# Fitting a nanobody to ribonuclease P protein

How do you grip a surface where positive charges surround a greasy patch? Charged side chains need partners when they leave water, while hydrocarbon needs a close fit. That is the problem posed by our target, the ribonuclease P protein component from Rhodospirillales.

Target: MAAPDHEVGRLMRRPEFLAVAGTRRKHVAPGLILQVRRHDDKQRPAVGGPPIRFGLTASRKVGNAVVRNRARRRLREAARQLLSTHAAPGHDFVLVARGGTAERPWTDLLGDLTAGLKRLGLWREAEG

Starting nanobody: QVQLVESGGGSVQAGGSLRLSCAASGVTLSNYDVGWFRQAPGKQREFVAAISKSGGITYYADSVKGRFTITRDNAKNTMYLQMDSLKPEDTAVYYCNAFLTIDGVPYFLYWGQGTQVTVSS

Predicted structure:
Amino acid sequence: MAAPDHEVGRLMRRPEFLAVAGTRRKHVAPGLILQVRRHDDKQRPAVGGPPIRFGLTASRKVGNAVVRNRARRRLREAARQLLSTHAAPGHDFVLVARGGTAERPWTDLLGDLTAGLKRLGLWREAEG
Amino acid sequence: QVQLVESGGGSVQAGGSLRLSCAASGVTLSNYDVGWFRQAPGKQREFVAAISKSGGITYYADSVKGRFTITRDNAKNTMYLQMDSLKPEDTAVYYCNAFLTIDGVPYFLYWGQGTQVTVSS
């Protein structure tokens, strides 16, 4: 029996990215910066969409287009592996690429996201 | 030294209007995207509105769309938030902000000190 997974959506609009960044709730790790925003008290997951959403960002500070694309793919996959099962529902996340994102060993990158969720108090154990 | 100074806050009855101003010194606001955020006691800081440095694109949180209007006056190095049809839920400290967007990533550089808006039912 698997732990309950939550639907995971994407941030689509610039106000959503601004809202998450503006909370100033974040965790900085070698492979990423994890930013978070709790959904408004008046929003309900069934009415307002997926209970977990995420966005990805990678600026030119990360590297050239090849490096940025690789960083984005790696962050997307890390999010896909961890968020549905382990992220607290009722939150929007933004994963910000860093200079090391593209080359960080995979287990360390997953560990960075895990540590970020734990440090922010948003990690859920997946007890099987 | 960069400073953003908010003004125009105060108390108003529900349904009323206020106009907030954010005057900048030590920086030329026309080089930045600018926005407003707010924070009520016990709540996280939330996005209200933003306007691009070109002035052609505005963004609003769903909770204020249709009631609030952000504008900028680059000649006066000032931005504004017109707040109409105010509700008690709009009660908060309002902060202006100047930021840069690089490849879609916002970098929040300067924040004002905040101005209190209180809306009585």
């Amino acid at each position: 029996m698997a732990a309950p997974d939550h639907e995971v959506g994407r941030l689509m609009r610039r106000p959503e990215f601004l809202a998450v960044a503006g909370t100033r709730r974040k965790h900085v790790a070698p492979g990423l910066i994890l930013q978070v925003r709790r959904h408004d008290d008046k929003q309900r997951p069934a009415v307002g969409g997926p209970p977990i959403r995420f966005g990805l960002t990678a600026s030119r500070k990360v590297g050239n287009a090849v490096v940025r694309n690789r960083a984005r793919r790696r962050l997307r996959e890390a999010a896909r592996q961890l968020l549905s099962t382990h992220a607290a529902p009722g939150h929007d996340f933004v994963l910000v690429a860093r200079g090391g994102t593209a080359e960080r060993p995979w287990t360390d990158l997953l560990g960075d996201l895990t540590a970020g969720l734990k440090r922010l108090g948003l990690w859920r154990e997946a007890e099987g | 030294q960069v400073q953003l100074v908010e003004s125009g806050g105060g108390s108003v009855q529900a349904g009323g209007s206020l106009r907030l101003s954010c005057a900048a010194s030590g920086v030329t606001l026309s080089n930045y995207d600018v926005g407003w955020f707010r924070q009520a006691p016990g709540k996280q800081r939330e996005f209200v509105a933003a306007i691009s440095k070109s002035g052609g694109i505005t963004y609003y949180a769903d909770s204020v769309k249709g009631r609030f209007t952000i504008t900028r006056d680059n000649a006066k190095n000032t931005m504004y938030l017109q707040m109409d049809s105010l509700k008690p839920e709009d009660t908060a400290v309002y902060y202006c902000n100047a930021f840069l967007t690089i490849d879609g990533v916002p970098y929040f550089l300067y924040w004002g000190q905040g101005t209190q808006v209180t809306v009585s039912s």

Every structure and outcome here comes from computer prediction, with nothing measured at the bench. Numbering is sequential along each chain, without an antibody scheme. Swapped residues belong to the binder, and those they touch belong to the target. Each mutant is built on, and compared with, the best design so far: the parent.

## Mutant 1

We begin in the CDR3 loop with Phe99 to Pro, Ile102 to Thr, Asp103 to Trp and Phe108 to Trp. Both phenylalanines touch Leu18, Ile102 grazes Ser59, and Asp103 pairs with Arg60.

These swaps are expected to weaken the complex greatly. No reliable pose emerges, so contacts cannot tell us why.

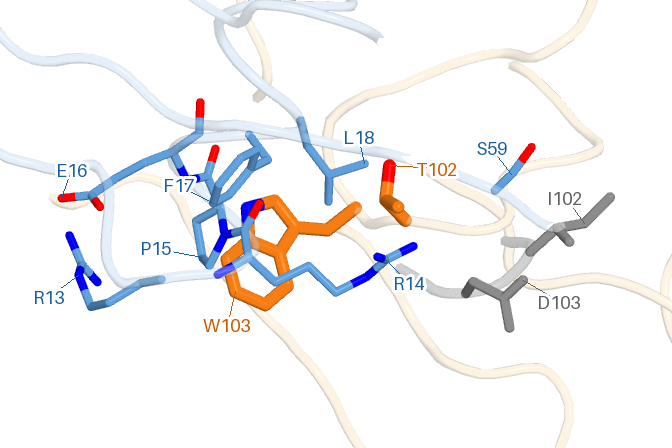
Asp103 to Trp and Ile102 to Thr on the parent's pose near Arg14 and Ser59, with old side chains gray, new ones orange and target residues blue. Here and below, any dashes link polar atoms that lie close in one sampled model; the discussion ignores those that don't recur across predictions.

## Mutant 2

Next come Asp33 to Glu, Gly56 to Ser, Gly104 to Asn and Pro106 to Phe. Asp33, in CDR1, pairs with Arg14, which Gly104 brushes. Pro106 touches Leu18, and Gly56 has no steady partner.

The combination seems to enhance predicted affinity and becomes the parent. Glu33 keeps the salt bridge, while Phe106 spans Arg14, Phe17 and Leu18. The larger ring plausibly covers more greasy surface, though its contribution is not isolated.

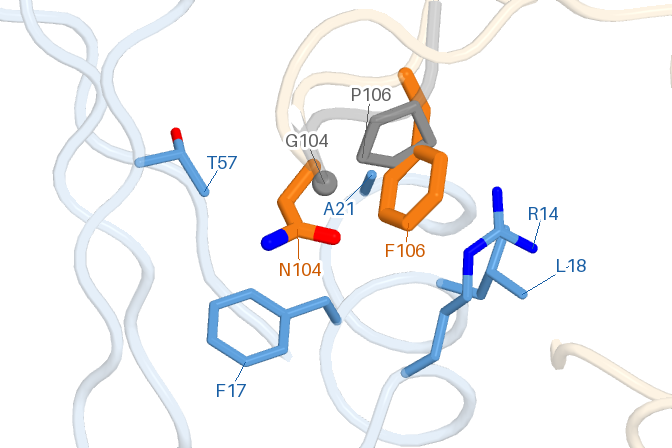
Pro106 to Phe and Gly104 to Asn, with Arg14, Phe17, Leu18 and Thr57.

## Mutant 3

Now take Glu33 to Ser, Tyr59 to Phe, Val105 to Gly and Phe106 to Arg. Glu33, Phe106 and CDR2's Tyr59 all meet Arg14, while Val105 rests on Ser59.

Modelled binding deteriorates sharply, with no dependable pose. Putting arginine against a greasy, positively bordered patch is one possible cause.

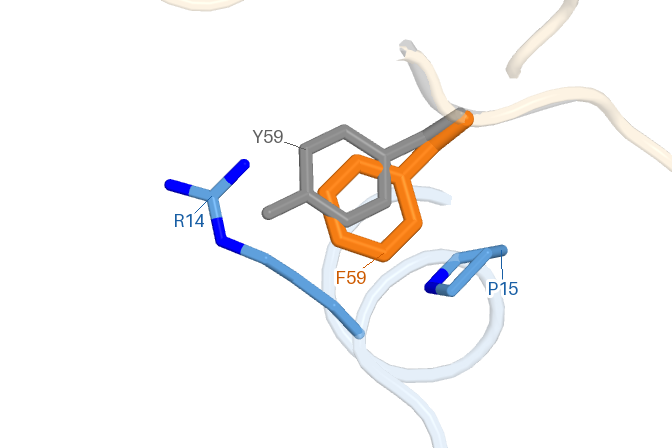
Tyr59 to Phe on the parent's pose, beside Arg14 and Pro15.

## Mutant 4

Here we make Phe99 to Tyr, Ile102 to Val and Asp103 to Ala. The originals touch Leu18, Ser59 and Arg60, respectively.

We expect a weaker complex. Val102 only skims Ser59, and Ala103 loses Arg60. Tyr99 still reaches Leu18, but its hydroxyl may be awkward to bury there.

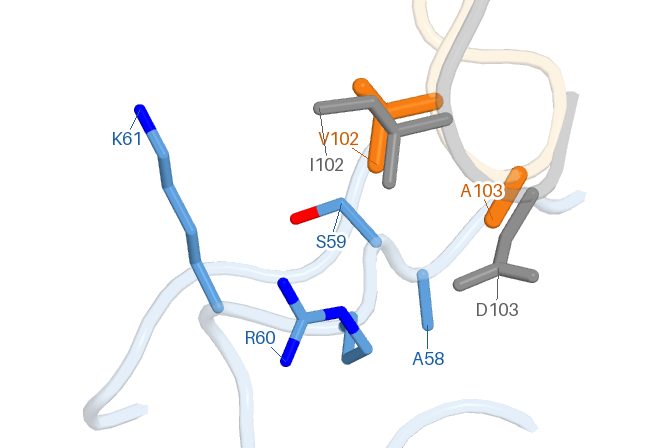
Asp103 to Ala and Ile102 to Val, near Ser59 and Arg60.

## Mutant 5

Consider Ile102 to Leu, Asp103 to Glu, Phe106 to Met and Tyr107 to Phe. Ile102 and Tyr107 lie by Ser59, Asp103 pairs with Arg60, and Phe106 covers the greasy patch.

Predicted affinity falls steeply. Glu103 lacks the salt bridge, Met106 misses Arg14, and the binder's Phe108 leaves Leu18. Flexible methionine may be a poor substitute for a flat ring.

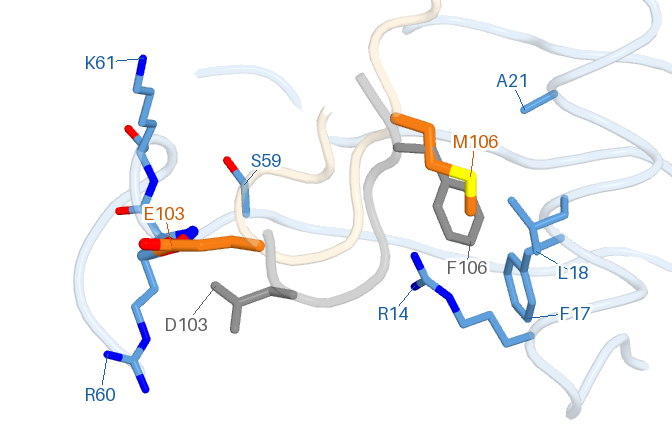
Asp103 to Glu and Phe106 to Met, with Arg14, Phe17, Leu18 and Arg60.

## Mutant 6

This mutant combines Phe99 to Ile, Asp103 to Glu, Val105 to Thr and Phe108 to Ile. The two rings share Leu18, and Phe108 also covers Ala21 and Gly22. Asp103 meets Arg60, and Val105 meets Ser59.

Computed binding deteriorates. Glu103 keeps the salt bridge and Thr105 hydrogen-bonds to Thr57, but Ile108 retains only Ala21. Reduced coverage of the helix may outweigh the new bond.

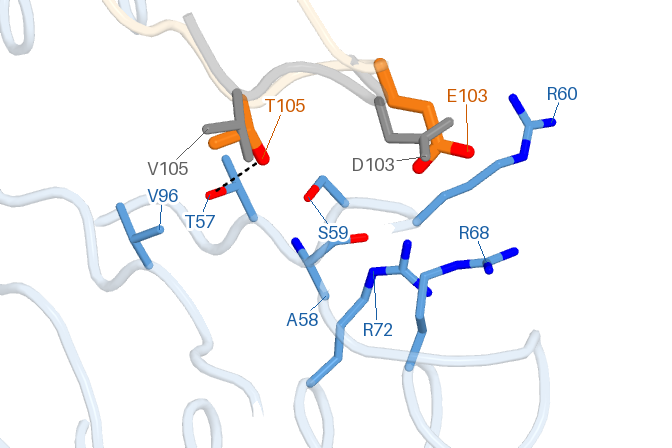
Asp103 to Glu and Val105 to Thr, near Thr57, Ser59 and Arg60.

## Mutant 7

Next are Glu33 to Asp, Ala50 to Phe, Phe99 to Asp and Asp103 to Ile. The original acids pair with Arg14 and Arg60. Ala50 brushes Leu18, where Phe99 sits.

The complex is expected to be far weaker, and no convincing pose appears. Burying a carboxylate against leucine would probably be costly.

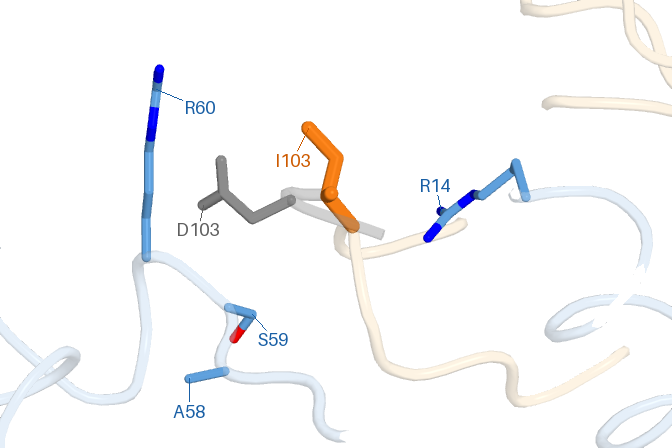
Asp103 to Ile, with Arg14, Ser59 and Arg60.

## Mutant 8

We try Tyr59 to Glu, Val105 to Asn, Phe106 to Tyr and Phe108 to Val. Tyr59 lies against Arg14 and Pro15, Val105 against Ser59, and both phenylalanines against Leu18.

This seems to diminish predicted affinity severely. Without a trustworthy pose, we can only suspect the loss of nonpolar surface.

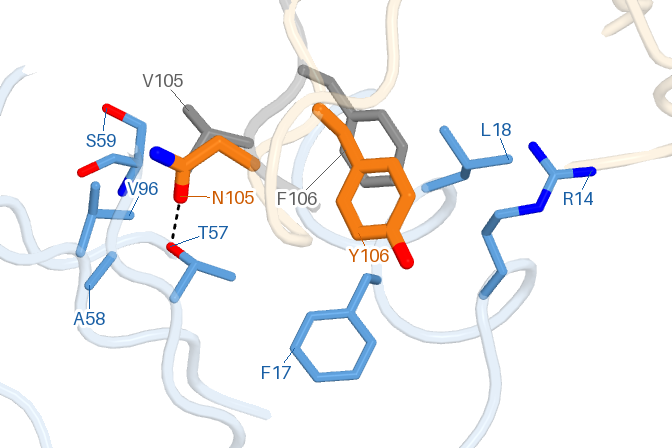
Phe106 to Tyr and Val105 to Asn, with Phe17, Leu18 and Ser59.

## Mutant 9

Now we make Glu33 to Ile, Phe99 to Asp, Ile102 to Gln and Phe106 to Tyr. Glu33 pairs with Arg14, Ile102 touches Ser59, and the rings share Leu18.

Modelled binding deteriorates badly, and the nanobody shifts to a different pose. Asp99 pairs with Arg124, and Tyr106 hydrogen-bonds to Glu127. These more polar groups may no longer suit the original patch.

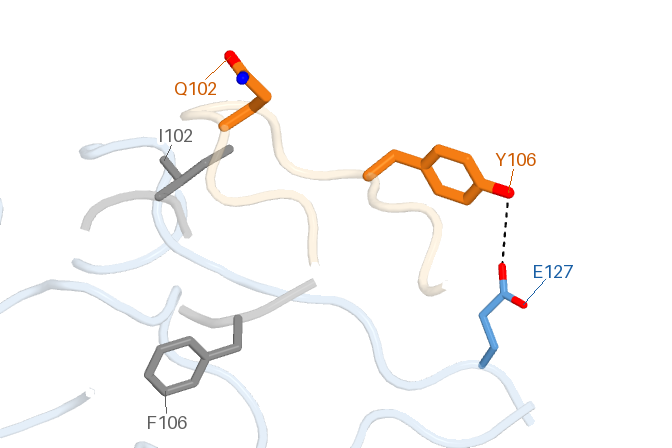
Phe106 to Tyr and Ile102 to Gln near Glu127, with the parent laid onto the new pose.

## Mutant 10

Take Glu33 to Asp, Phe99 to Tyr, Ile102 to Val and Phe106 to Asp. Again, the originals engage Arg14, Ser59 and the patch around Leu18.

We expect a much weaker complex. Asp106 forms a salt bridge with Arg14 but gives up Phe17 and Leu18, and Asp33 has no steady partner. Charge pairing apparently cannot replace the ring's packing.

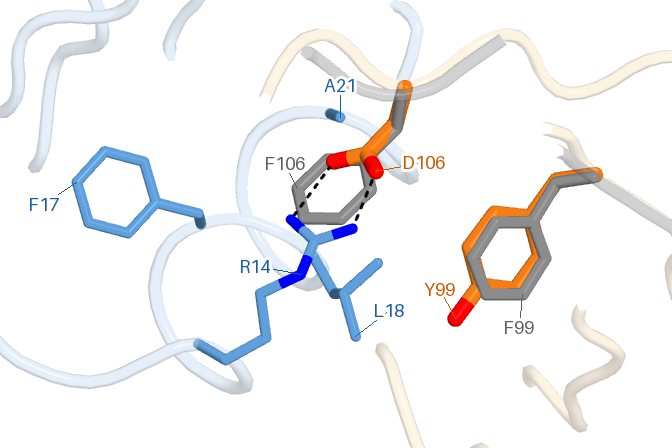
Phe106 to Asp and Phe99 to Tyr, with Arg14, Phe17 and Leu18.

## Mutant 11

Here come Glu33 to Trp, Asp103 to Gly and Tyr107 to Lys. The acids pair with Arg14 and Arg60, and Tyr107 grazes Ser59 and Lys61.

Predicted affinity rises, and this becomes the parent. Both salt bridges vanish, Trp33 only brushes Arg14, and Lys107 sits near the like-charged Lys61. However, Gly103's backbone hydrogen-bonds to Arg14, and the binder's Asn104 settles against Phe17. Perhaps the loop seats itself better.

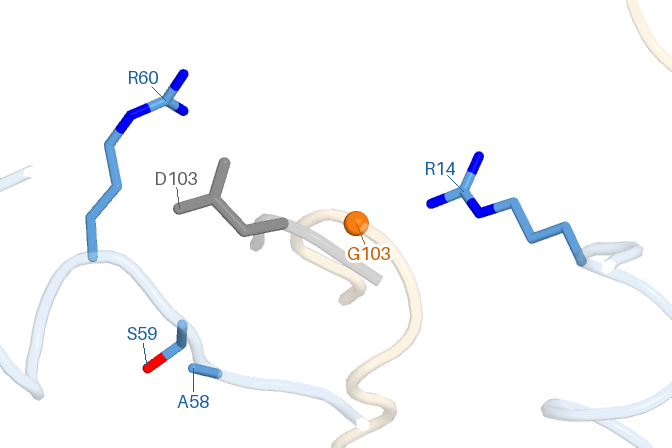
Asp103 to Gly, with Arg14, Ser59 and Arg60.

## Mutant 12

We turn to Gly103 to Asp, Asn104 to Gly, Phe106 to Gln and Lys107 to Tyr. Gly103 bonds to Arg14, Asn104 and Phe106 share Phe17, and Lys107 neighbors Lys61.

Computed binding deteriorates drastically, leaving no credible pose. Removing both side chains that cover Phe17 is a plausible cause.

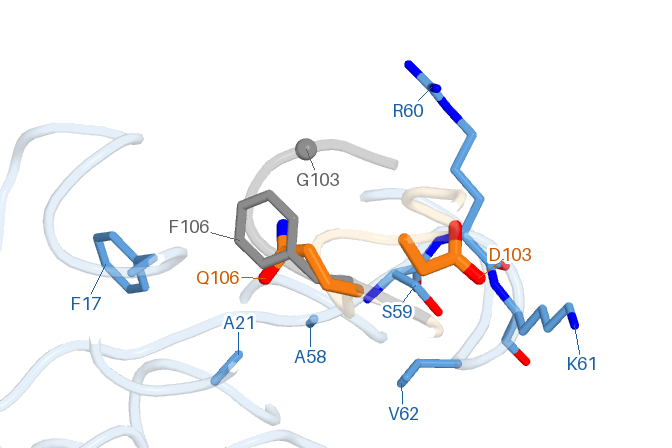
Phe106 to Gln and Gly103 to Asp on the parent's pose, near Phe17, Ala21 and Arg60.

## Mutant 13

Next come Ser56 to Gly, Phe99 to Tyr, Ile102 to Val and Gly103 to Asp. Ser56 has no steady partner, Phe99 touches Leu18, Ile102 grazes Arg14, and Gly103 bonds to it.

These swaps are expected to weaken the complex. Yet Val102 gains Ser59 and Arg60, and Asp103 pairs with Arg60 while keeping the backbone bond. The contacts do not explain the decline, though Tyr99's hydroxyl is again a suspect.

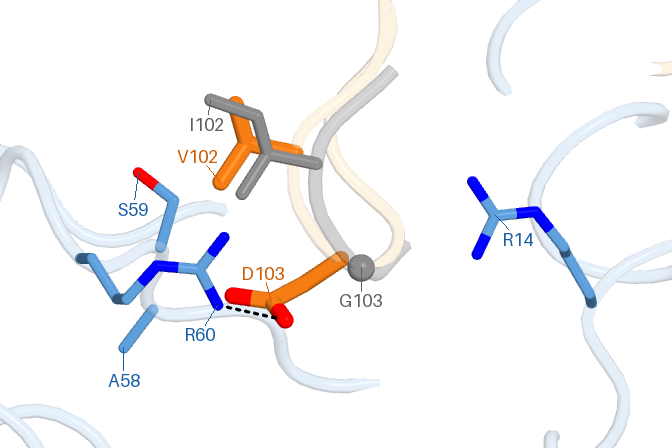
Gly103 to Asp and Ile102 to Val, with Arg14, Ser59 and Arg60.

## Mutant 14

Now combine Ile57 to Ser, Ile102 to Val, Gly103 to Asp and Val105 to Tyr. Ile57 has no steady contact, Ile102 and Gly103 lie by Arg14, and Val105 rests on Thr57 and Ser59.

This seems to enhance predicted affinity, giving us a new parent. Val102 meets Arg60, Asp103 keeps the backbone bond and pairs with Arg72, and Tyr105 spans Ser59 and Val96. Mutant 13 shares the swaps at 102 and 103, so the difference may lie in Tyr105's reach or in retaining Phe99.

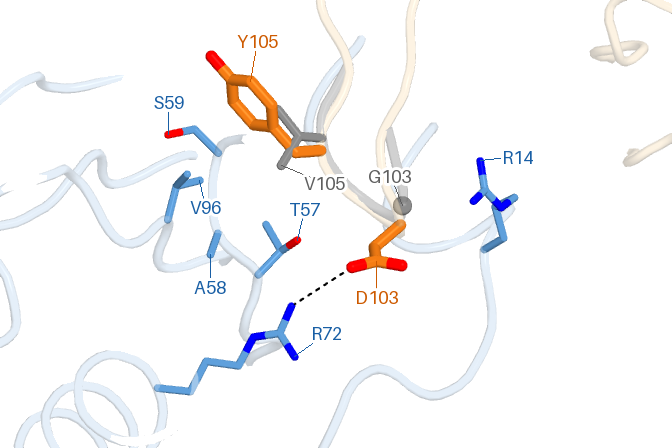
Val105 to Tyr and Gly103 to Asp, with Arg14, Ser59, Arg72 and Val96.

## Mutant 15

We make Ser57 to Ile, Val102 to Ile, Tyr105 to Val and Phe106 to Pro. Ser57 lacks a steady partner, Val102 touches Arg60, Tyr105 reaches Val96, and Phe106 spans Arg14, Phe17, Leu18 and Ala21.

Modelled binding deteriorates sharply. Val105 misses Val96, and Pro106 keeps only Leu18 and Ala21. The binder's Asp103 and Asn104 also lose Arg14 and Phe17, suggesting that the rings help position their neighbors.

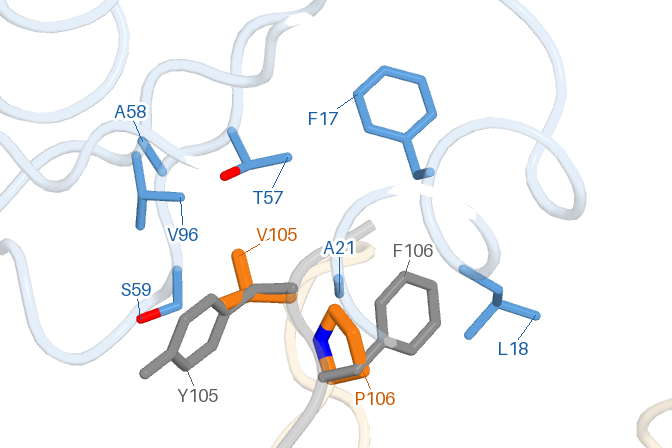
Tyr105 to Val and Phe106 to Pro, with Phe17, Leu18 and Val96.

## What this target wants

The best design is mutant 14, which accumulates the swaps of mutants 2, 11 and 14 and is predicted to bind far better than the start.

Final nanobody: QVQLVESGGGSVQAGGSLRLSCAASGVTLSNYWVGWFRQAPGKQREFVAAISKSGSSTYYADSVKGRFTITRDNAKNTMYLQMDSLKPEDTAVYYCNAFLTVDNYFKFLYWGQGTQVTVSS

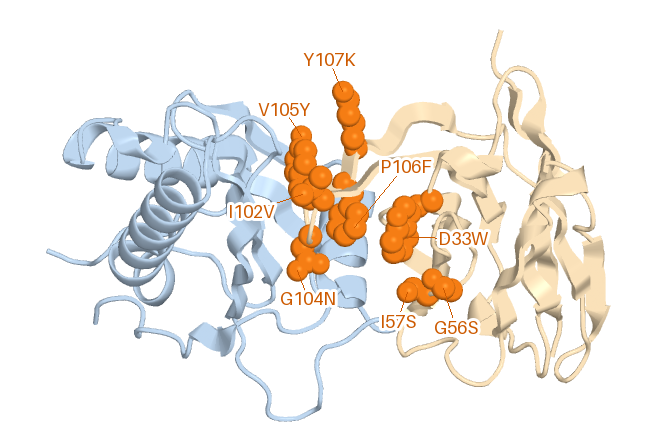
The final complex, with the target pale blue, the binder pale orange and side chains that differ from the start as orange spheres.

The predictions favor phenylalanines at binder positions 99, 106 and 108, covering the target's helix from Arg14 to Gly22. Every mutant that replaces one fares worse, although none does so in isolation. The framework's Phe37 and Phe47 extend that cover, and CDR2's Tyr59 rests on Arg14 and Pro15.

Around this core, the predictions favor a large aromatic at 105 reaching the target's Val96, Asn104 against its Phe17, and hydrogen bonds to its Arg14 from Thr101 and the backbone at 103. Acids suit the rim, where the binder's Asp62 meets Arg13 and its Asp103 meets Arg72, but the salt bridges to Arg14 and Arg60 appear dispensable.

The models argue against shrinking the central rings or putting charges, or even hydroxyls, in their place. On this positively charged target, covering the greasy patch appears to come first.